Editing a minibinder against a thiaminase-2/PQQC domain

The surface this binder covers is built from helices, with hydrophobic side chains lying among polar ones and a good number of glutamates. It belongs to a thiaminase-2/PQQC domain-containing protein from the Pentapetalae group of flowering plants.

The target sequence is: MQGQDYIFVRAFVPFVASLLLKAWKDSDDDSDVEVILGGIAALNDEISWFKREASKWSVSLSSIVPQKANLEYCRFLESITSPEVEYTVAVTAFWAIEAVYQESYAHCLSDGAKTPEELKETCQRWGNDGFGQYCHTLQNIANRRLEKSPEDIVLKAEAMVICVLEYEVEFWNMSRGET

The starting minibinder, 94 residues long, is: DDEIDKEFKELLKSGDSTLLQLMILIKYKRRAIENGDKELIEKAIKYKEEFAELIQKLIDDDDDDDDDESSNFIYKIFLRYAQKEIKILEEILK

Predicted structure:
Amino acid sequence: MQGQDYIFVRAFVPFVASLLLKAWKDSDDDSDVEVILGGIAALNDEISWFKREASKWSVSLSSIVPQKANLEYCRFLESITSPEVEYTVAVTAFWAIEAVYQESYAHCLSDGAKTPEELKETCQRWGNDGFGQYCHTLQNIANRRLEKSPEDIVLKAEAMVICVLEYEVEFWNMSRGET
Amino acid sequence: DDEIDKEFKELLKSGDSTLLQLMILIKYKRRAIENGDKELIEKAIKYKEEFAELIQKLIDDDDDDDDDESSNFIYKIFLRYAQKEIKILEEILK
């Protein structure tokens, strides 16, 4: 489970880096750059955490084989690094990706969840209130940009959010072994 | 089906996991269409209607705050998506 998240994070970092470049050129608010840069710093911490966890469990990160749903999601992330994807659309996708993680892991911490001890730290890292506040900040950025955008950009962002959710359904099905 | 139904109803009670609710709706639509079962398609419509009602309430609450206009756009996207999906599913039932 954690190995699949590591593979995802490795593909996610280049996407967030491309988003930072788009924000640098196209954002109407300097704070957007700071928020996105903070996200990259957090992902760097997450990579370090995965390396420590792999050492603790005697797992080689390089030997982890990505599952089909993860590979397809990673290819999707590559596709949206394109310069043709507008900042407004890309930042909305970024919000959706982060918010799904936050909502899912916060749900894992809820009553009635029988979360294994080895997953509790992951649930606290992504399901905590601080990450929730970060996701709300991203939501505010996306809303501000969408409010100013022409209809064709709004429709692109809408389609992008749904596309993200479709990949997330497959990614989480992979993790839970559902259906 | 019963597992998805329970999961959706629990999330609907919480009222704060709209992305998870959308993901469940996507899963249920896929199952309903894949099986071609009209009864499942009717349930998919019902669940999307319940989701749309929740989103409308969130929009209405947000409209009471002058500086929250920007947060409404994403909820409006969710509402528009749900309404489009209901129309598609109703056409399939014909």

Every structure and every change in binding described here is a prediction, and nothing has been measured. Each step edits the parent sequence, meaning the best design so far, and is compared with it. Edits carry forward only when they produce a new parent. Residues cited with numbers up to 94 are the binder's, and those from 95 onward are the target's.

What happens with S17D, at a loop serine that only grazes the target's E103? Computed binding stays about level. The aspartate puts a negative charge near that glutamate, which would usually mean repulsion, but a flexible loop may be able to accommodate it.

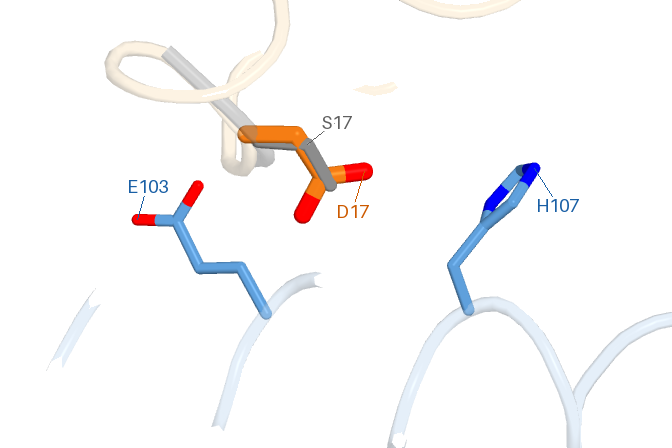
S17D near target E103 and H107, with the old side chain gray, the new one orange and target residues blue. In every panel, a dashed line is a polar contact in that particular model; the description keeps to bonds found in a majority of the models.

How do L19Y, I26F and I74R fare together? L19 nestles among the target's W95, A99, V100, E103 and L165, I26 lies against L165, E166 and V169, and I74 meets W95 and N143. Predicted affinity is far lower, and the binder cannot be placed reliably. Larger rings and a charge on hydrophobic surface could each hurt, though this step cannot separate them.

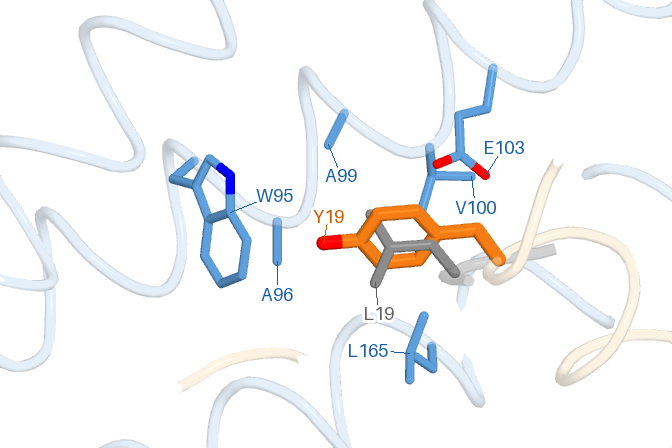
L19Y among target W95, A96, A99, V100, E103 and L165.

What does Y81Q do to a helix 4 tyrosine that rests on the target's I162? It makes little difference in silico. Glutamine still reaches I162, which suggests that this contact does not require an aromatic ring.

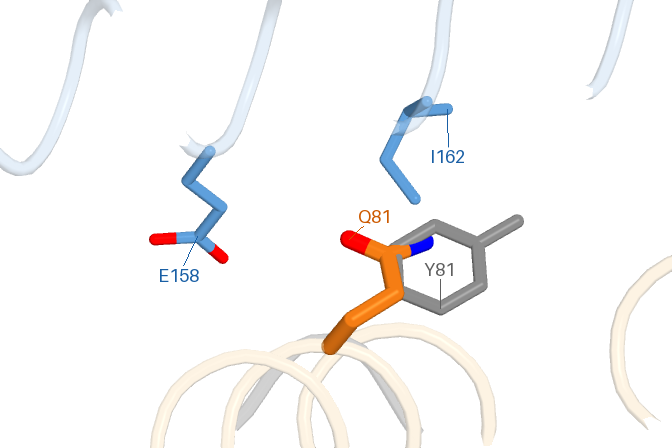
Y81Q beside target E158 and I162.

What about T18A, L19N and M23F, all in helix 2? T18 brushes the target's E103, L19 occupies the patch around W95, and M23 spans V100, L165, E168, V169 and W172. Computed binding goes down sharply, leaving no trustworthy arrangement of the complex. A polar amide may suit the leucine's site poorly, and a rigid ring may not fit where methionine bends.

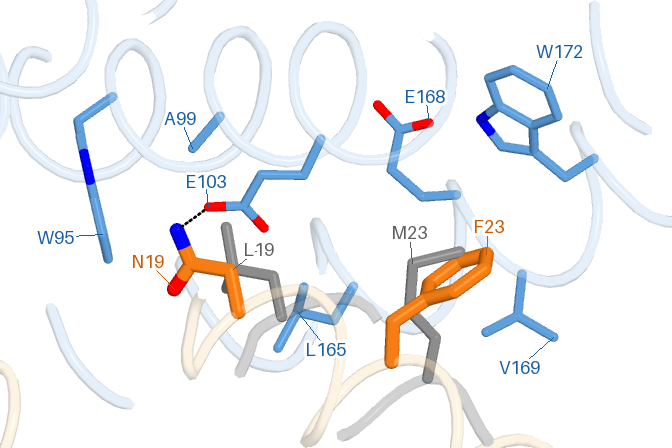
M23F and L19N with target residues including W95, L165, V169 and W172.

Do the conservative edits L11V, I26L and R80K matter? L11 skims the target's H107, I26 covers L165, E166 and V169, and R80 forms a salt bridge with E151. This design is predicted to bind more weakly. L26 keeps only L165, K80 loses the bridge and just grazes L155, and V11 remains marginal. Either the lost packing or the lost bridge could be responsible.

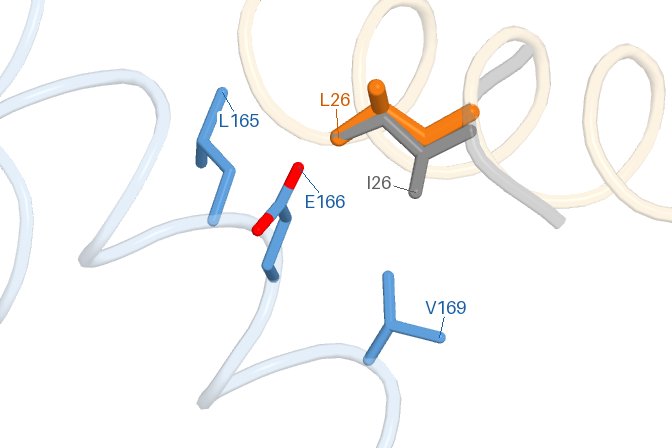
I26L against target L165, E166 and V169.

Where do E7R, F73M and Y75I lead? E7 pairs with the target's R176, F73 lies on L146 and E147, and Y75 hardly reaches Q139. The combination underperforms in silico. R7 now faces another positive charge, I75 has no lasting contact, and binder L19 and L20 lose their backbone hydrogen bonds to E103. M73 adds V154 and a backbone bond to N143, so the charge reversal seems a likelier cause, though it is not isolated.

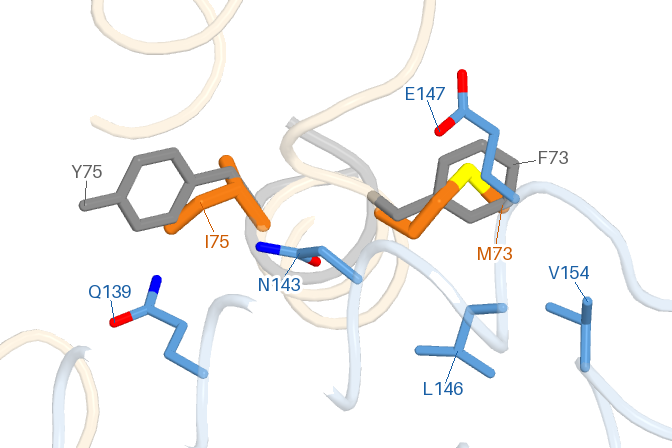
F73M and Y75I near target Q139, N143, L146, E147 and V154.

What follows from L20V, which shortens a side chain touching the target's E103, S104 and H107? Predicted affinity is essentially unchanged. Valine lets go of S104 and H107 but keeps both the packing and the backbone hydrogen bond at E103, perhaps the more important partner.

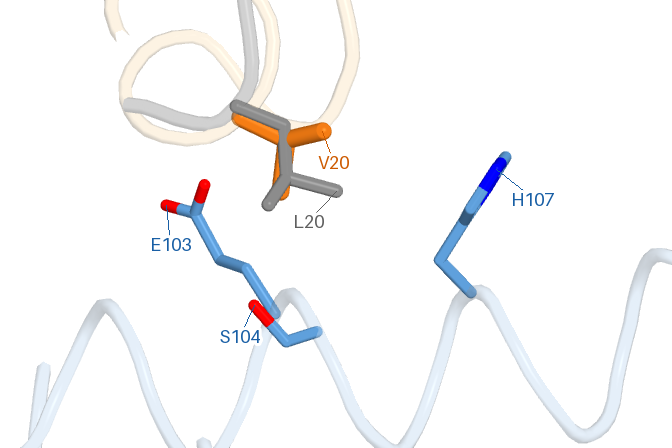
L20V beside target E103, S104 and H107.

And D1S, at the start of the chain, where the aspartate has no lasting contact with the target? Computed binding goes up, and this becomes the parent sequence. Serine makes no steady contact either, so the interface does not explain the gain.

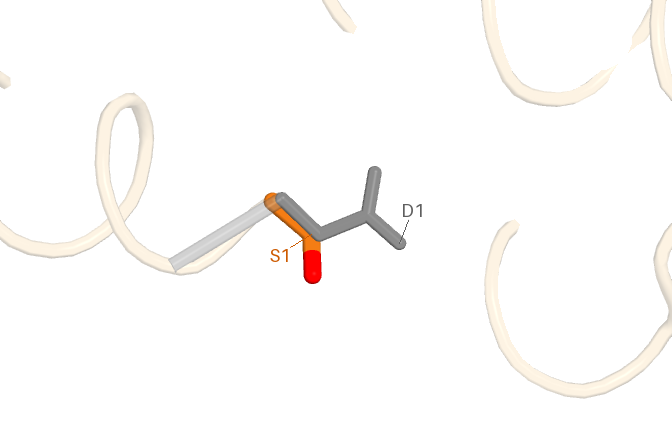
D1S, with no target residue close enough to show.

How does the new parent respond to D16N, L20R and I26Y? D16 lightly touches the target's E103, L20 sits on E103 and S104, and I26 meets L165 and E166. The set is computed to be strongly unfavorable. N16 loses touch, R20 contacts only H107 without the backbone bond to E103, and Y26 shifts to E166 and V169. Binder M23 also leaves L165, hinting that the bulkier residues unseat helix 2.

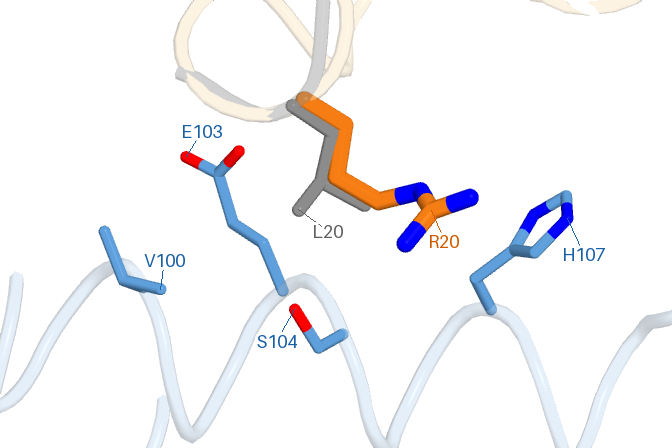
L20R with target V100, E103, S104 and H107.

What comes of F73L, where the parent's phenylalanine leans on the target's E147? The two designs perform about equally in silico. Leucine touches both L146 and E147, so a nonaromatic hydrophobic residue appears adequate here.

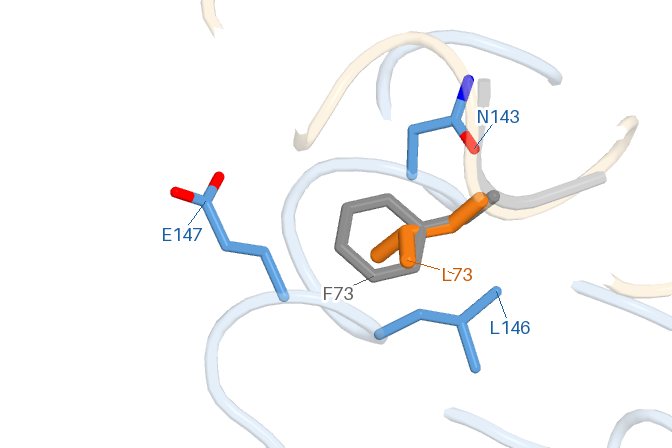
F73L near target N143, L146 and E147.

What is the effect of R80H, given that the arginine now makes a salt bridge with the target's E158? The design is predicted to bind more tightly, and the edit joins D1S in the parent sequence. Histidine both hydrogen bonds to E158 and lies against it, while binder I77 gains L146 and Y81 gains E158. The compact ring may let helix 4 settle closer.

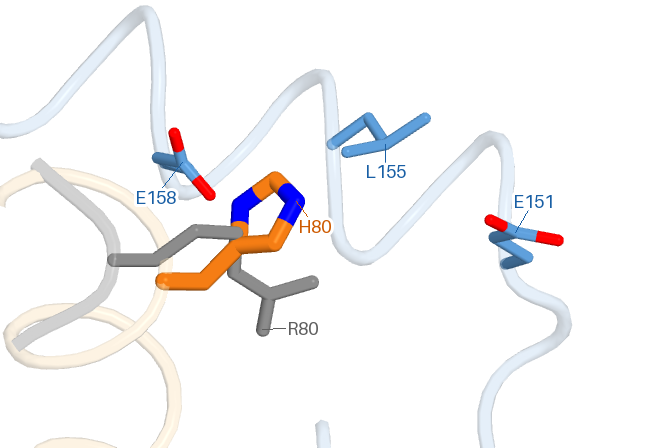
R80H beside target E151, L155 and E158.

What does L19Y do alone, replacing the leucine surrounded by the target's W95, A99, V100, E103 and L165? Computed binding falls steeply, and no dependable pose emerges. This edit is enough by itself to disrupt the modelled complex, probably because tyrosine is too large for the site. The earlier design with asparagine here also fits a need for a moderately sized hydrophobic residue.

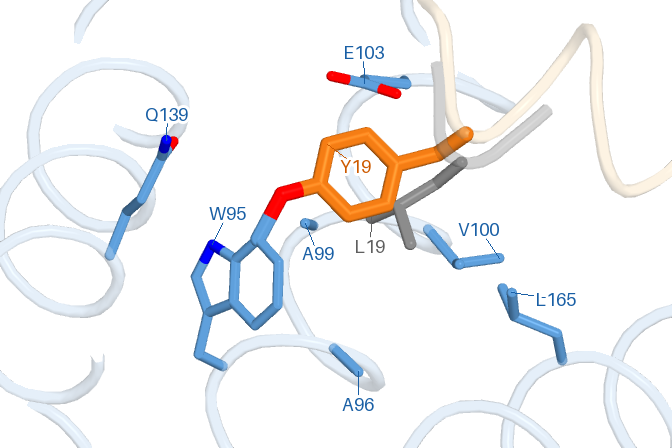
L19Y among target residues including W95, A99, V100, Q139 and L165.

How about Y81V, with the tyrosine now touching the target's E158 and I162? Predicted affinity is lower. Valine keeps both partners, but binder I26 loses E166 and V169, and F73 loses V154. Since glutamine was tolerated, valine's short, branched shape, which is less suited to helices, may alter how the binder sits.

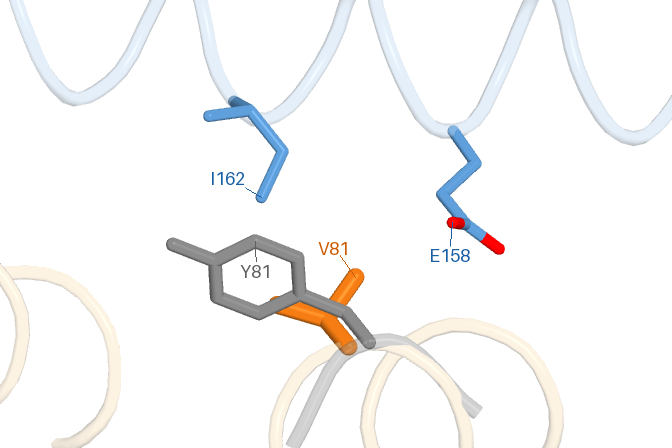
Y81V beside target E158 and I162.

What if S17E, F73M and Y81H arrive together? S17 is at the fringe of the target's E103, F73 contacts N143, L146, E147 and V154, and Y81 rests on E158 and I162. The trio outperforms the parent sequence in silico, and all three carry forward. E17 reaches H107 with a hydrogen bond and packing, while M73 and H81 keep most of the old contacts. Binder L19 and L20 gain backbone bonds to E103, and M23 gains W172. Better seating of helix 2 is a plausible reason, but no single edit can take the credit.

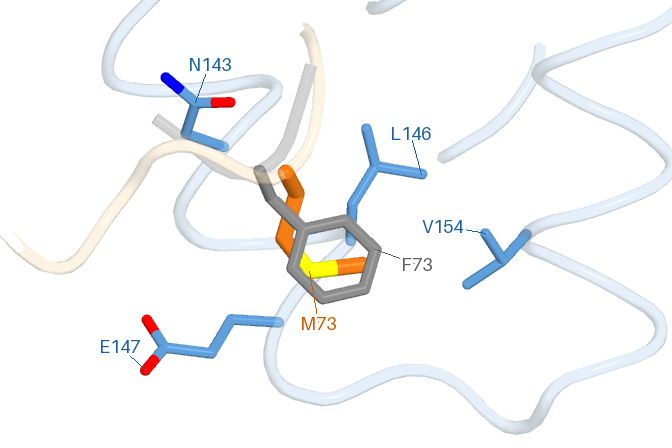
F73M with target N143, L146, E147 and V154.

How do L12F, S71K and H80R compare with this parent? L12 has no steady partner, S71 makes a backbone hydrogen bond with the target's N143, and H80 engages E158. Computed binding hardly moves. F12 stays off the target, K71 trades the N143 bond for contact with E147, and R80 bridges to E151 and E158. Histidine's earlier advantage may depend on context, or the other edits may offset its loss.

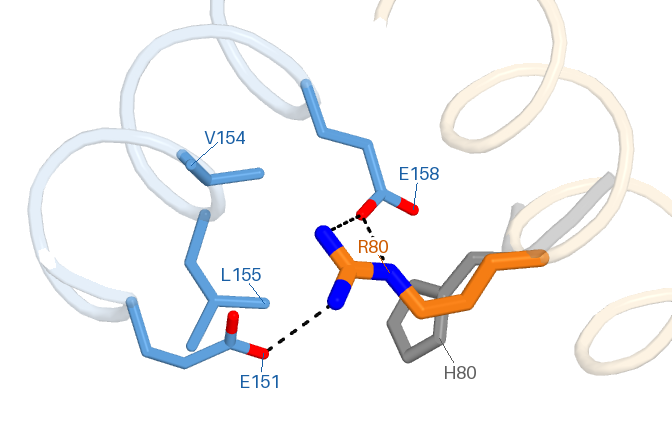
H80R near target E151, V154, L155 and E158.

What results from S14G, K27D and F78L? S14 has no regular contact, K27 lies on the target's V169 near the positive R176, and F78 touches W95. The set is computed to be roughly neutral. G14 remains uninvolved, D27 keeps V169 without the like-charge pairing, and L78 gives up W95 and only skims V161. Relieved repulsion and lost packing might cancel.

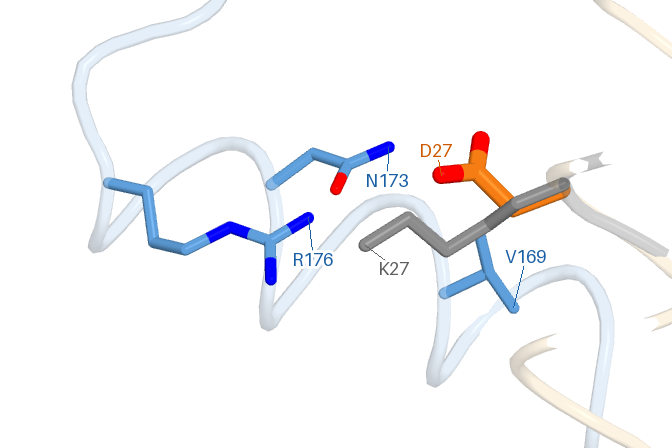
K27D with target V169, N173 and R176.

Does E69G change anything, at a loop glutamate with no consistent target contact? Predicted affinity stays about where it was. Glycine just brushes the target's E147, and although binder I74 loses its packing against N143, the edited position seems peripheral.

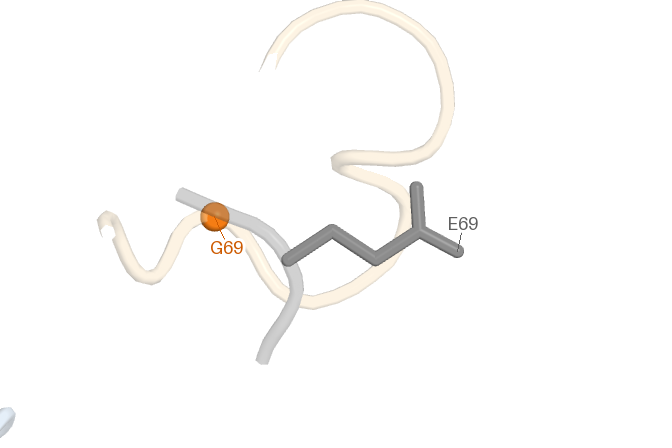
E69G, with the old binder laid onto the new pose and no target residue near enough to draw.

What happens when E7Q removes the charge that pairs with the target's R176? The design is predicted to bind about as tightly as its parent. Glutamine makes no lasting contact, which suggests that the salt bridge contributes little, even if a positive charge here may still be costly.

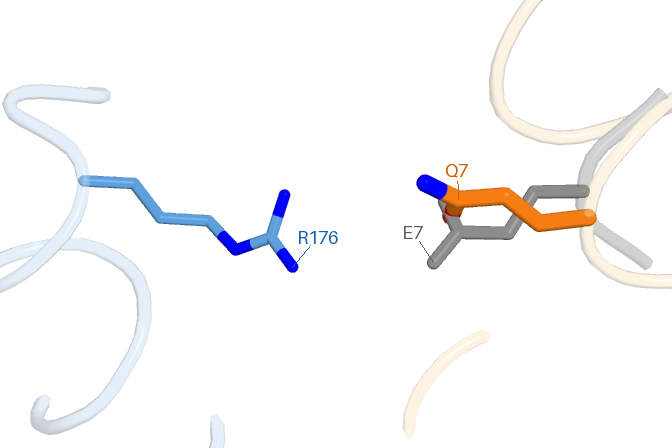
E7Q near target R176.

The best design carries D1S, S17E, F73M, R80H and Y81H. Its computed binding is far above that of the starting design, and its interface is predicted with confidence.

Its sequence is: SDEIDKEFKELLKSGDETLLQLMILIKYKRRAIENGDKELIEKAIKYKEEFAELIQKLIDDDDDDDDDESSNMIYKIFLHHAQKEIKILEEILK

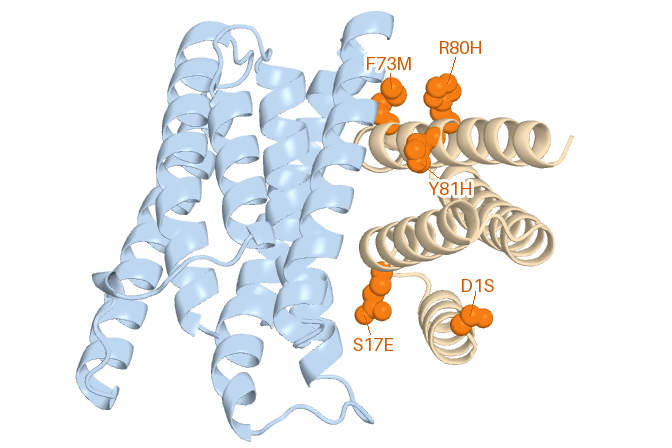
The whole final complex, with the target pale blue, the binder pale orange and side chains that differ from the start as orange spheres.

The predictions favor a binder that lays closely fitting hydrophobic side chains from helix 2 across the target's W95, V100, L165 and V169. Leucine at binder position 19 has the clearest support, with L22, M23 and I26 completing the patch. Tyrosine at 19 is the edit to avoid most. Asparagine at 19, rings at 23 or 26, and arginine at 20 or 74 are also suspect, though each appears only in combination. At the edge of the patch, leucine or valine at 20 preserves the backbone bond to the target's E103, and the best design reaches H107 with a glutamate at 17.

Along helix 4, the favored design covers the target's W95, L146 and V154 with M73, I74, I77 and F78, and makes backbone hydrogen bonds with N143. Position 73 accepts several hydrophobic residues. Facing the target's E158 and I162, the predictions favor histidine at 80, with arginine competitive in one combination, and tyrosine, glutamine or histidine over valine at 81. Binder R30 and K84 pair with target glutamates, but their importance is untested. The salt bridge from position 7 appears dispensable, although a positive charge there, next to the target's R176, is probably best avoided.